# Replacements in a nanobody designed against a ketosteroid isomerase-like protein

The starting nanobody covered a charged helix, a neighbouring loop and nearby strand residues of a ketosteroid isomerase-like protein from Pseudonocardiales. Its CDR1 and CDR2 loops lay against the helix and loop, while CDR3 reached toward the strands. All structures and outcomes here were computed, and none was tested experimentally.

Target sequence: MRLLDGVAAKRWDELPLLYAEDAHVTHPPHGPELNGREELRRHFAAAAEHGFDVRAEDVIVHETADPEVVIGEFRYRGTSGDQEIDAPRIFVMRIRGGLIVESRDYRVG

Starting nanobody: QVQLQESGGGLVQAGGSLRLSCTVSGRTDSILFMGWFRQAAGKGREFVAAMNWISGRTYHTDSVKGRFTISKDSAKNTMYLQMNSLKPEDTAVYYCAHLGNFGKDFDDKNASNWGQGTQVTVSS

The two are predicted to dock like this:
Amino acid sequence: MRLLDGVAAKRWDELPLLYAEDAHVTHPPHGPELNGREELRRHFAAAAEHGFDVRAEDVIVHETADPEVVIGEFRYRGTSGDQEIDAPRIFVMRIRGGLIVESRDYRVG
Amino acid sequence: QVQLQESGGGLVQAGGSLRLSCTVSGRTDSILFMGWFRQAAGKGREFVAAMNWISGRTYHTDSVKGRFTISKDSAKNTMYLQMNSLKPEDTAVYYCAHLGNFGKDFDDKNASNWGQGTQVTVSS
């Protein structure tokens, strides 16, 4: 869960390195796709500029029958700009070689 | 932070076309998603279109698909909205925006920066 710790610590410059160079991230059902580390770098830079200041709470990590697939359930709590955030999230991730190669970042609500 | 300036609005008859421009300056190397929103009188801002600044992938709200095309000129740091087959319902102030918290939706709450707006009026 270095990703969630990095968001909480606002280590925005380090977070893209948790992903494979060709990682594919989606935000179902209607959110944007992110492909590759440069898009992820810009994604995290934009979050920093917007004032995304949250921590993950109520974290539950599920391992699956596929050893590469991990599911994280949690809530983001804090602020984003002037807005209060209390937002449940489910990330379904494929990890290969210690790096995230795919992630589906579900919004609940 | 990026700075945004819209231009190209005006009065046009139904069925006509306009092209809006958004000149982007400041810290542009952190841009991933840019978008267009519009606000009709007495209503909230609504999403019109967005693009991924790296891949060129575009997203459009259903009511403008096939009529509006979002694009950019990277050499000029300018985003465009080509609006064809305009309807009176497209009358609004159009804003360009840098989308900062986009992991959720293309929602006006996810914009970090806004331009000043440009009026588009479509007469019947």

Numbering is sequential along each chain rather than by an antibody scheme. Replaced residues belong to the binder, and their contact partners to the target. Each variant was built on, and compared with, the best design so far.

## Variant 1: G100V and K104F

In CDR3, Gly100 grazed target Ala46, Ala47 and His50, while Lys104 rested on Arg107, near the like charge of Arg89. The variant was expected to bind about as well as the start and was not kept.

Val100 packed against Ala46 and His50, and Phe104 against His27, Arg89, Asp105 and Arg107. However, binder Lys109 lost its packing on Gln83 and binder Ser112 its hydrogen bond to His50, perhaps cancelling the gain.

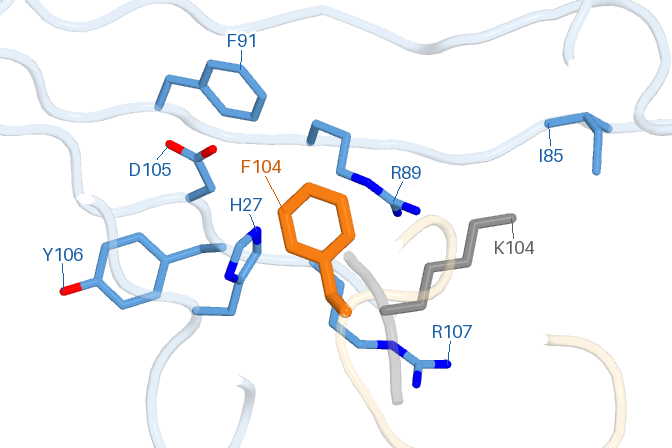
K104F near target His27, Arg89, Asp105 and Arg107, with the old side chain gray, the new one orange and target residues blue. Only one of the repeated predictions is pictured each time, with dashes for its possible hydrogen bonds; only those that persist from model to model count as bonds in the text.

## Variant 2: T28G, L32M, R57V and F106V

Thr28 brushed target Arg42, and Leu32 packed against Leu34, Glu39, Arg42 and His43. Arg57 formed a salt bridge with Glu33, and Phe106 lay on Pro32.

This combination was expected to be a weaker binder and could not be placed reliably on the target. Losing a charge pair and an aromatic contact may both have mattered.

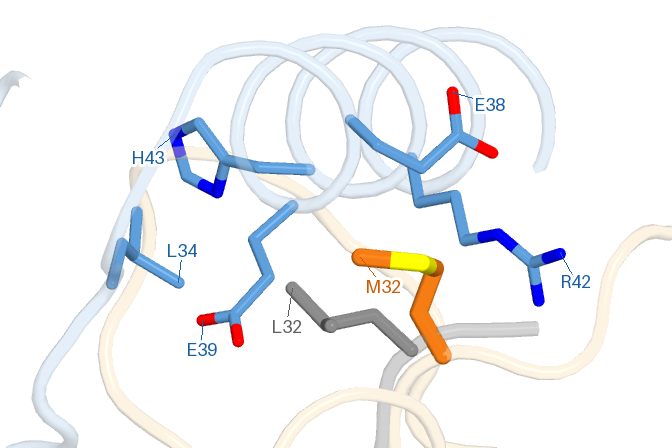
L32M overlaid on the earlier pose, beside target Leu34, Glu39, Arg42 and His43.

## Variant 3: D29G, S30F, I54Y and S55R

The Asp29 backbone hydrogen-bonded to target Arg41 and Arg42, and Ser30 skimmed Arg42, Ala45 and Glu49. Ile54 packed against Glu38, Glu39 and Arg42, with Ser55 just reaching Glu39.

A weaker binder was expected, and its position was uncertain. The larger side chains may have crowded the helix.

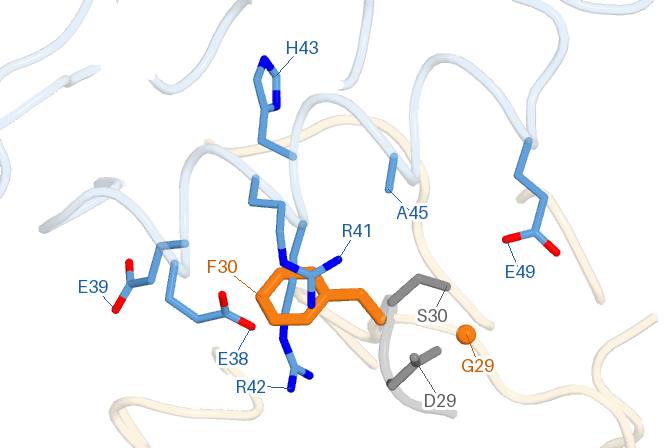
S30F and D29G overlaid on the earlier pose, near target Arg41, Arg42 and Ala45.

## Variant 4: I54Y and F102H

Ile54 sat against target Glu38, Glu39 and Arg42, and Phe102 against His43. Replacing both was expected to weaken binding, and no dependable pose emerged. Tyrosine may have been too bulky for the helix face, or histidine too polar to substitute for phenylalanine.

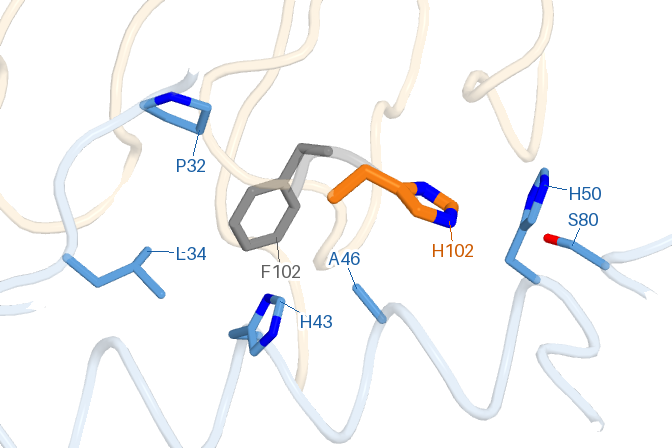
F102H overlaid on the earlier pose, near target His43 and Ala46.

## Variant 5: S30D and I54V

Ser30 lay at the fringe of target Arg42, Ala45 and Glu49, while Ile54 leaned on Glu38, Glu39 and Arg42. The result was expected to be a stronger binder and became the best design so far.

Asp30 formed a salt bridge with Arg41 and packed on Ala45. The smaller Val54 still met Glu39 and Arg42 but no longer Glu38. Pairing an acid with the helix arginine was a plausible source of the gain, although the replacements were not separated.

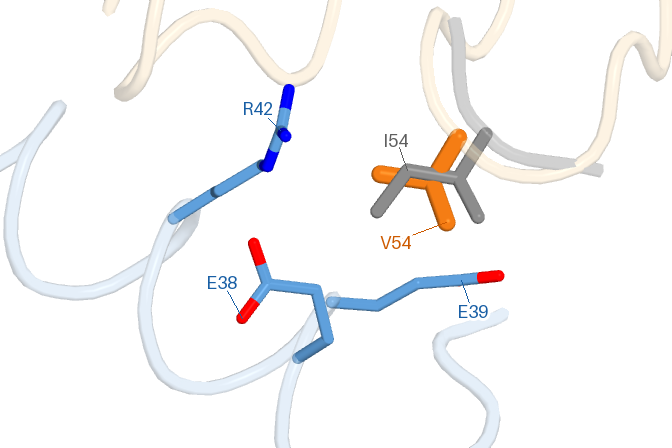
I54V beside target Glu38, Glu39 and Arg42.

## Variant 6: V54I and S112D

Val54 packed against target Glu39 and Arg42, and Ser112 lightly contacted His50. The variant was expected to be a weaker binder, with no trustworthy pose. Isoleucine had been accommodated at the start, but either its return or a new negative charge near target Glu49 could have contributed.

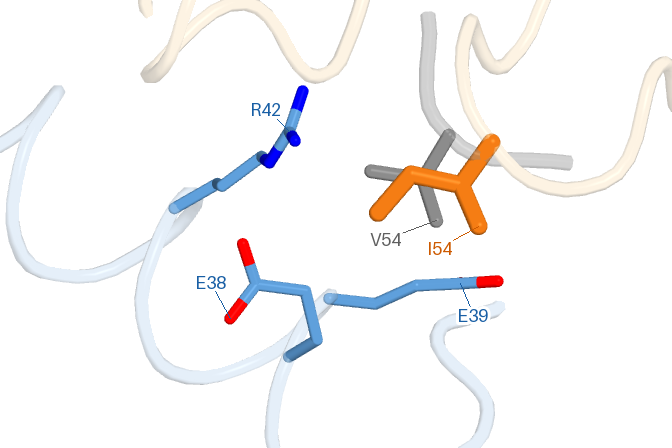
V54I beside target Glu38, Glu39 and Arg42.

## Variant 7: L32Q and F102V

Leu32 rested on target Glu39, Arg42 and His43, and Phe102 now contacted His43, Ala47 and Phe52. A much weaker binder was expected, and its placement was unresolved. Making one side chain polar and shrinking the other probably removed hydrophobic packing around His43.

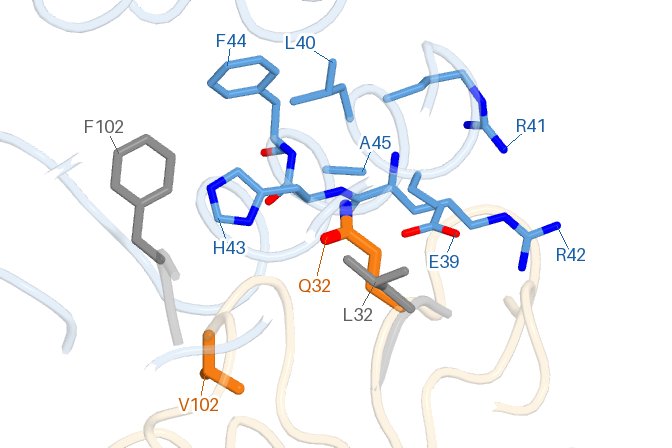
F102V and L32Q overlaid on the earlier pose, along target Glu39, Arg42 and His43.

## Variant 8: S55D and G103A

Ser55 only grazed target Glu39, as Gly103 did His27. Together the replacements were expected to give a far weaker binder, and no reliable pose was found. Asp55 may have been repelled by Glu39; the contacts did not explain any effect of Ala103.

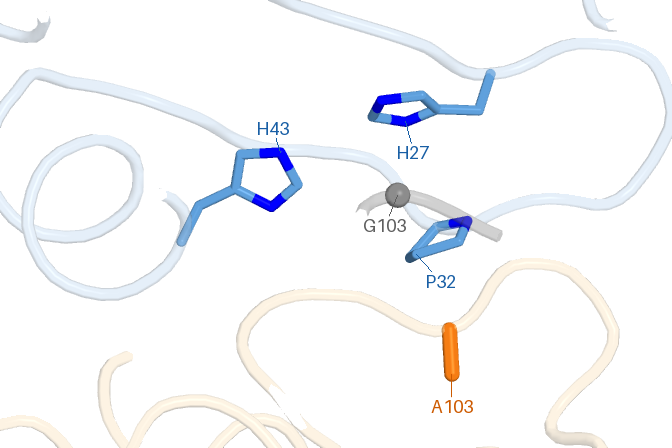
G103A overlaid on the earlier pose, near target His27, Pro32 and His43.

## Variant 9: R57T and Y59S

In CDR2, Arg57 paired with target Glu33, and Tyr59 brushed Pro32 and Glu33. Binding was expected to weaken, and the arrangement of the complex was uncertain. Short, neutral side chains presumably could neither replace the salt bridge nor cover this target loop.

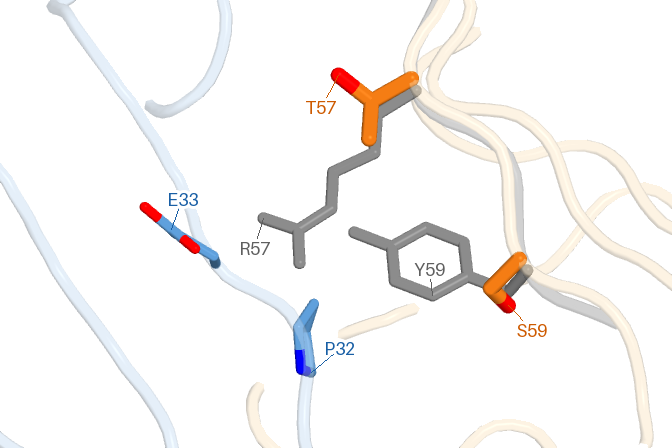
Y59S and R57T beside target Pro32 and Glu33.

## Variant 10: S55D and R57E

Ser55 lay at the edge of target Glu39, and Arg57 held its salt bridge to Glu33. This variant was expected to be a much weaker binder and had no convincing pose. Both replacements brought acids toward target glutamates, making repulsion a likely cause.

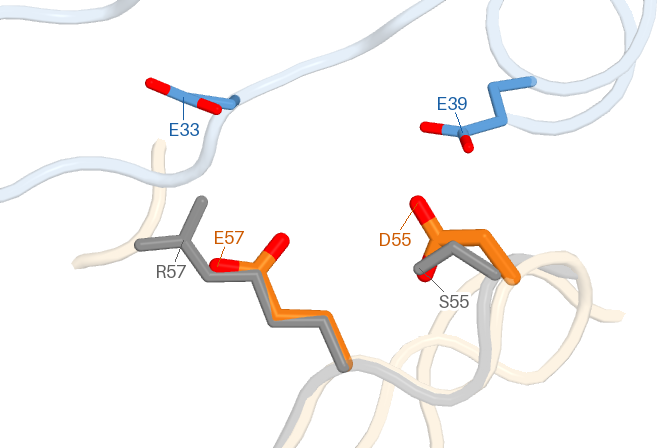
S55D and R57E overlaid on the earlier pose, facing target Glu33 and Glu39.

## Variant 11: S55T and F106P

Ser55 made marginal contact with target Glu39, while Phe106 lay against Pro32. The expected outcome was a far weaker binder, whose position could not be established. Proline removed an aromatic ring and may have distorted CDR3, though a contribution from Thr55 could not be excluded.

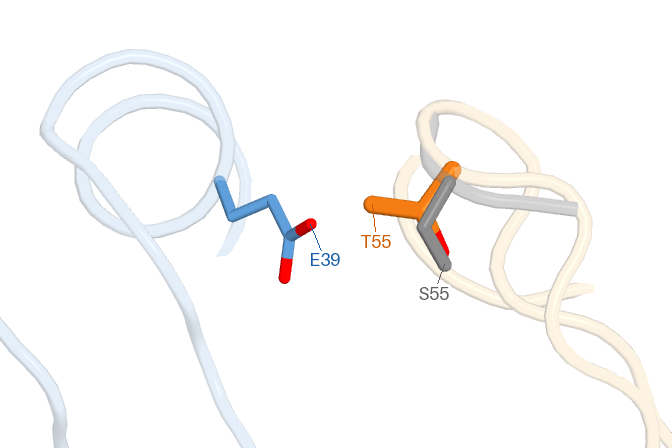
S55T overlaid on the earlier pose, beside target Glu39.

## Variant 12: I31S and F33D

The Ile31 backbone hydrogen-bonded to target Arg42, and Phe33 covered Pro32 and Leu34. The pair was expected to weaken binding greatly, and no credible pose remained. Aspartate probably suited this nonpolar patch poorly, particularly with target Glu33 adjacent.

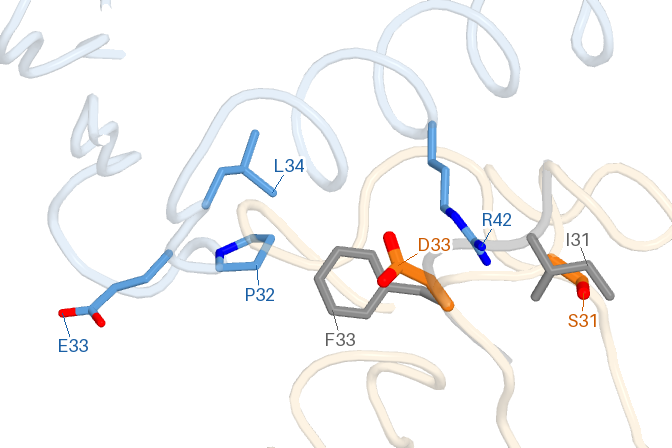
F33D and I31S overlaid on the earlier pose, near target Pro32, Glu33, Leu34 and Arg42.

## Variant 13: F33V and F102V

Phe33 packed against target Pro32 and Leu34, and Phe102 against His43, Ala47 and Phe52. With valine at both positions, the design was expected to be a much weaker binder and could not be positioned reliably. Both side chains stayed hydrophobic, suggesting that size or ring shape mattered at one or both sites.

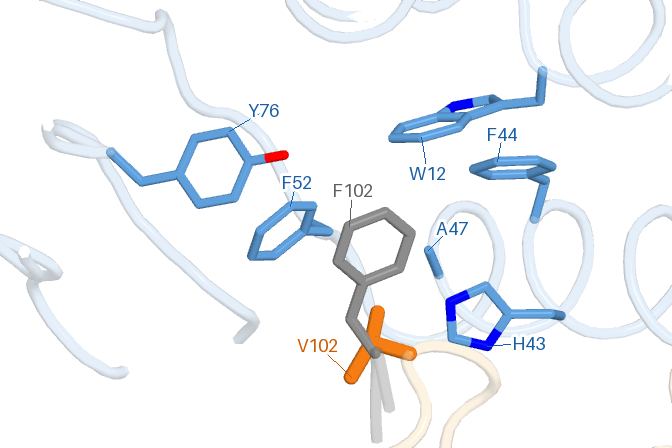
F102V overlaid on the earlier pose, among target Trp12, His43, Ala47, Phe52 and Tyr76.

## Variant 14: D30P and G100Q

Asp30 paired with target Arg41 and packed on Ala45, while Gly100 just reached Ala46. A far weaker binder was expected, with an uncertain pose. Proline could not retain the salt bridge and may have strained CDR1; the effect of Gln100 was not isolated.

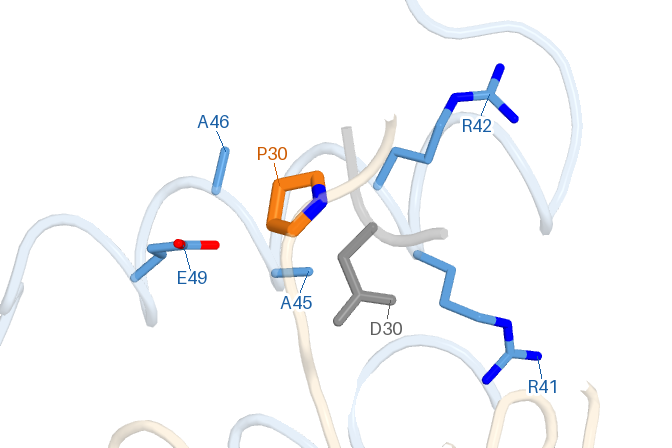
D30P beside target Arg41, Arg42 and Ala45.

## Variant 15: N101Y and S112N

Asn101 and Ser112 made only glancing contact with target His43 and His50, respectively. This variant was expected to be a much stronger binder and became the best design so far.

Tyr101 packed against His27, Pro32 and Arg107, and its backbone hydrogen-bonded to Arg107. Asn112 hydrogen-bonded to the backbone of Ala46 and His50 and packed on Glu49 and His50. The backbones of binder Phe102 and Lys109 also gained bonds to Arg89 and His50, respectively. Together, the ring and the amide probably seated CDR3 more firmly.

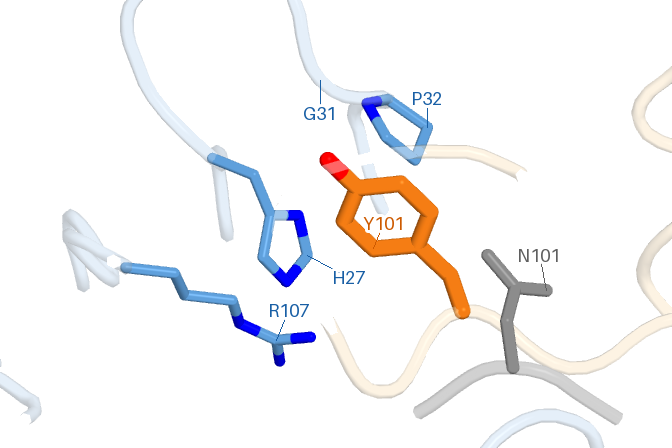
N101Y among target His27, Gly31, Pro32 and Arg107.

## Variant 16: G103M and K109R

Gly103 now made a backbone hydrogen bond to target Arg107. Lys109 made one to His50 and packed on Gln83. The design was expected to be a far weaker binder and was set aside.

Met103 packed against Phe52 and Arg89, and Arg109 preserved the lysine's contacts. Binder Tyr101, however, left His27, Pro32 and its bond to Arg107 for His50, Phe52 and Ser80. This displacement may have outweighed the added packing.

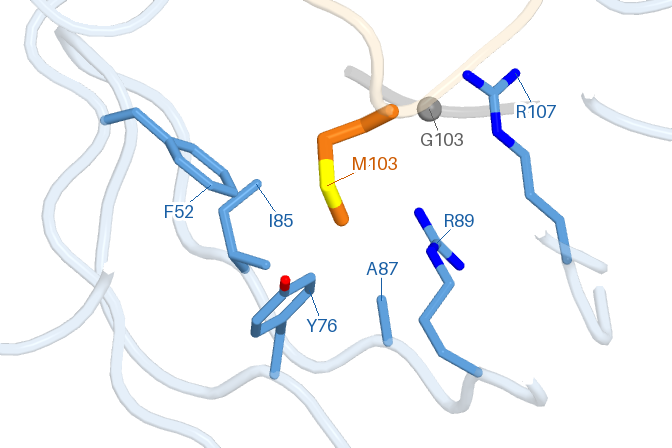
G103M near target Phe52, Ile85, Arg89 and Arg107.

## Variant 17: D29L, G100Q, G103M and K109R

Asp29 bonded through its backbone to target Arg41 and Arg42, and Gly100 grazed Ala46. Gly103 bonded to Arg107, while Lys109 contacted His50 and Gln83. The combination was expected to be a stronger binder and became the best design so far.

Leu29 and Arg109 retained their predecessors' contacts. Gln100 packed against Ala46, His50 and Phe52. Met103 met Phe52 and Ile85, with a backbone bond to Arg89. Binder Tyr101 lost Arg107 but stayed on His27 and Pro32, and binder Phe102 left Ala46 and gained target Val7, Trp12 and Val54.

Adding D29L and G100Q thus reversed the outcome of variant 16. Gln100 may have occupied the site to which Tyr101 had strayed, letting Phe102 settle deeper, although Leu29 could also have helped.

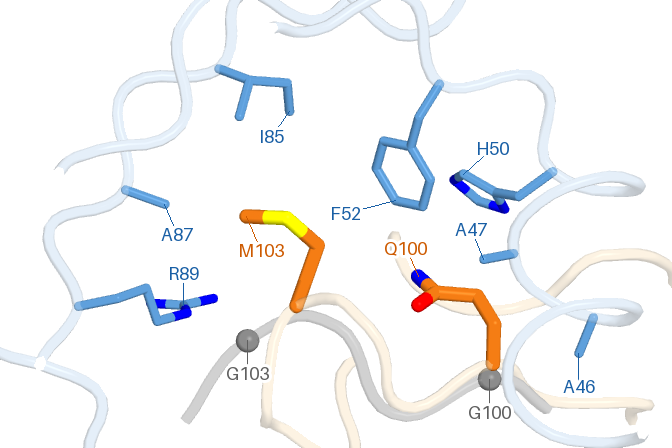
G103M and G100Q near target Ala46, His50, Phe52, Ile85 and Arg89.

## Variant 18: T28S, N52R, Y59L and K104R

Thr28 brushed target Arg42, Asn52 hydrogen-bonded to Glu39, and Tyr59 packed on Pro32. Lys104 hydrogen-bonded to His27, packed against His27, Arg89 and Arg107, and formed a salt bridge with target Asp105.

Much weaker binding was expected, and no pose was well supported. The bulkier arginines may not have fitted these polar sites, despite the nearby acids.

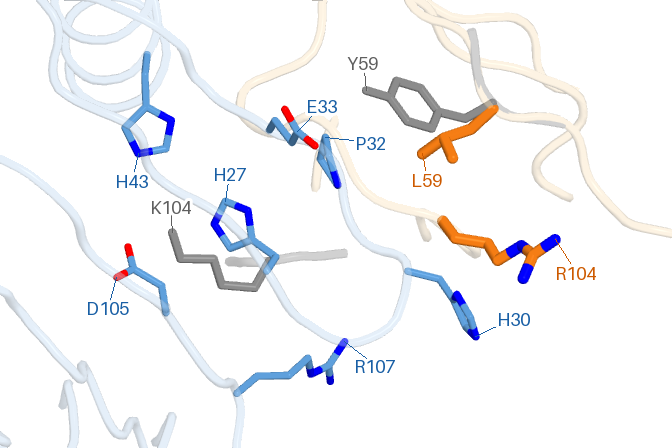
K104R and Y59L overlaid on the earlier pose, near target His27, Pro32, Asp105 and Arg107.

## Variant 19: L29T, S55K, Y59F and N112Q

The Leu29 backbone bonded to target Arg41 and Arg42, Ser55 skimmed Glu39, and Tyr59 lay on Pro32. Asn112 hydrogen-bonded to Ala46 and His50 and packed against Glu49 and His50.

The variant was expected to be a far weaker binder, with no settled pose. The longer glutamine may have disrupted those hydrogen bonds, but no single cause could be assigned.

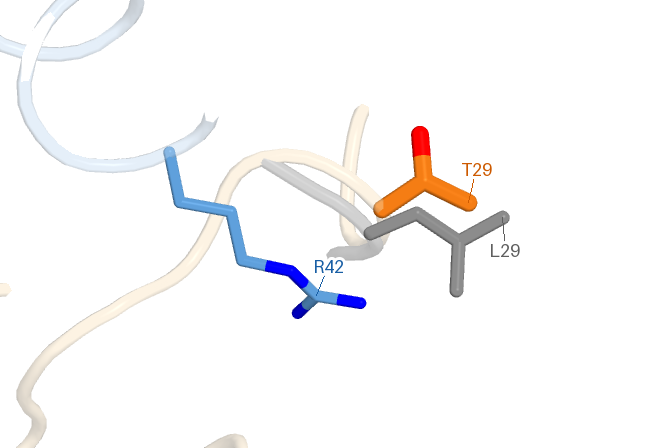
L29T beside target Arg42.

## The resulting design

Variant 17 was the best overall, carrying D29L, S30D, I54V, G100Q, N101Y, G103M, K109R and S112N. It was expected to be a much stronger binder than the start, and its interface was predicted with confidence.

Final nanobody: QVQLQESGGGLVQAGGSLRLSCTVSGRTLDILFMGWFRQAAGKGREFVAAMNWVSGRTYHTDSVKGRFTISKDSAKNTMYLQMNSLKPEDTAVYYCAHLQYFMKDFDDRNANNWGQGTQVTVSS

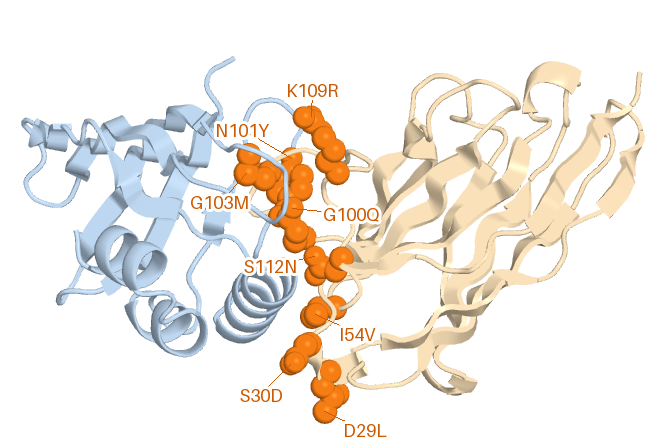
The final complex, with the target pale blue, the binder pale orange and side chains that differ from the start as orange spheres.

## What this target wants from a binder

Along the helix, the predictions favored binder Asp30 opposite target Arg41, with backbone hydrogen bonds from positions 29 and 31. They also favored hydrophobic Leu32, compact Val54, and Asn52 bonded to target Glu39. The patch around target Pro32 suited aromatic rings at binder positions 33, 59, 101 and 106.

In CDR3, the predictions favored Phe102 in the hydrophobic pocket formed by target Val7, Trp12, Ala47, Phe52, Val54 and Tyr76, and Asn112 at the helix end near target His50. Binder Lys104 and Asp105 complemented target Asp105 and Arg107, respectively. Met103 was favored only when accompanied by Gln100 and Leu29.

The predictions disfavored variants that put acids near target Glu33 and Glu39, shrank the contacting aromatic rings, or introduced proline at binder position 30 or 106. Every variant that altered binder Ser55 or Arg57 also fared worse. Because replacements were always combined, these preferences remained inferences about individual positions.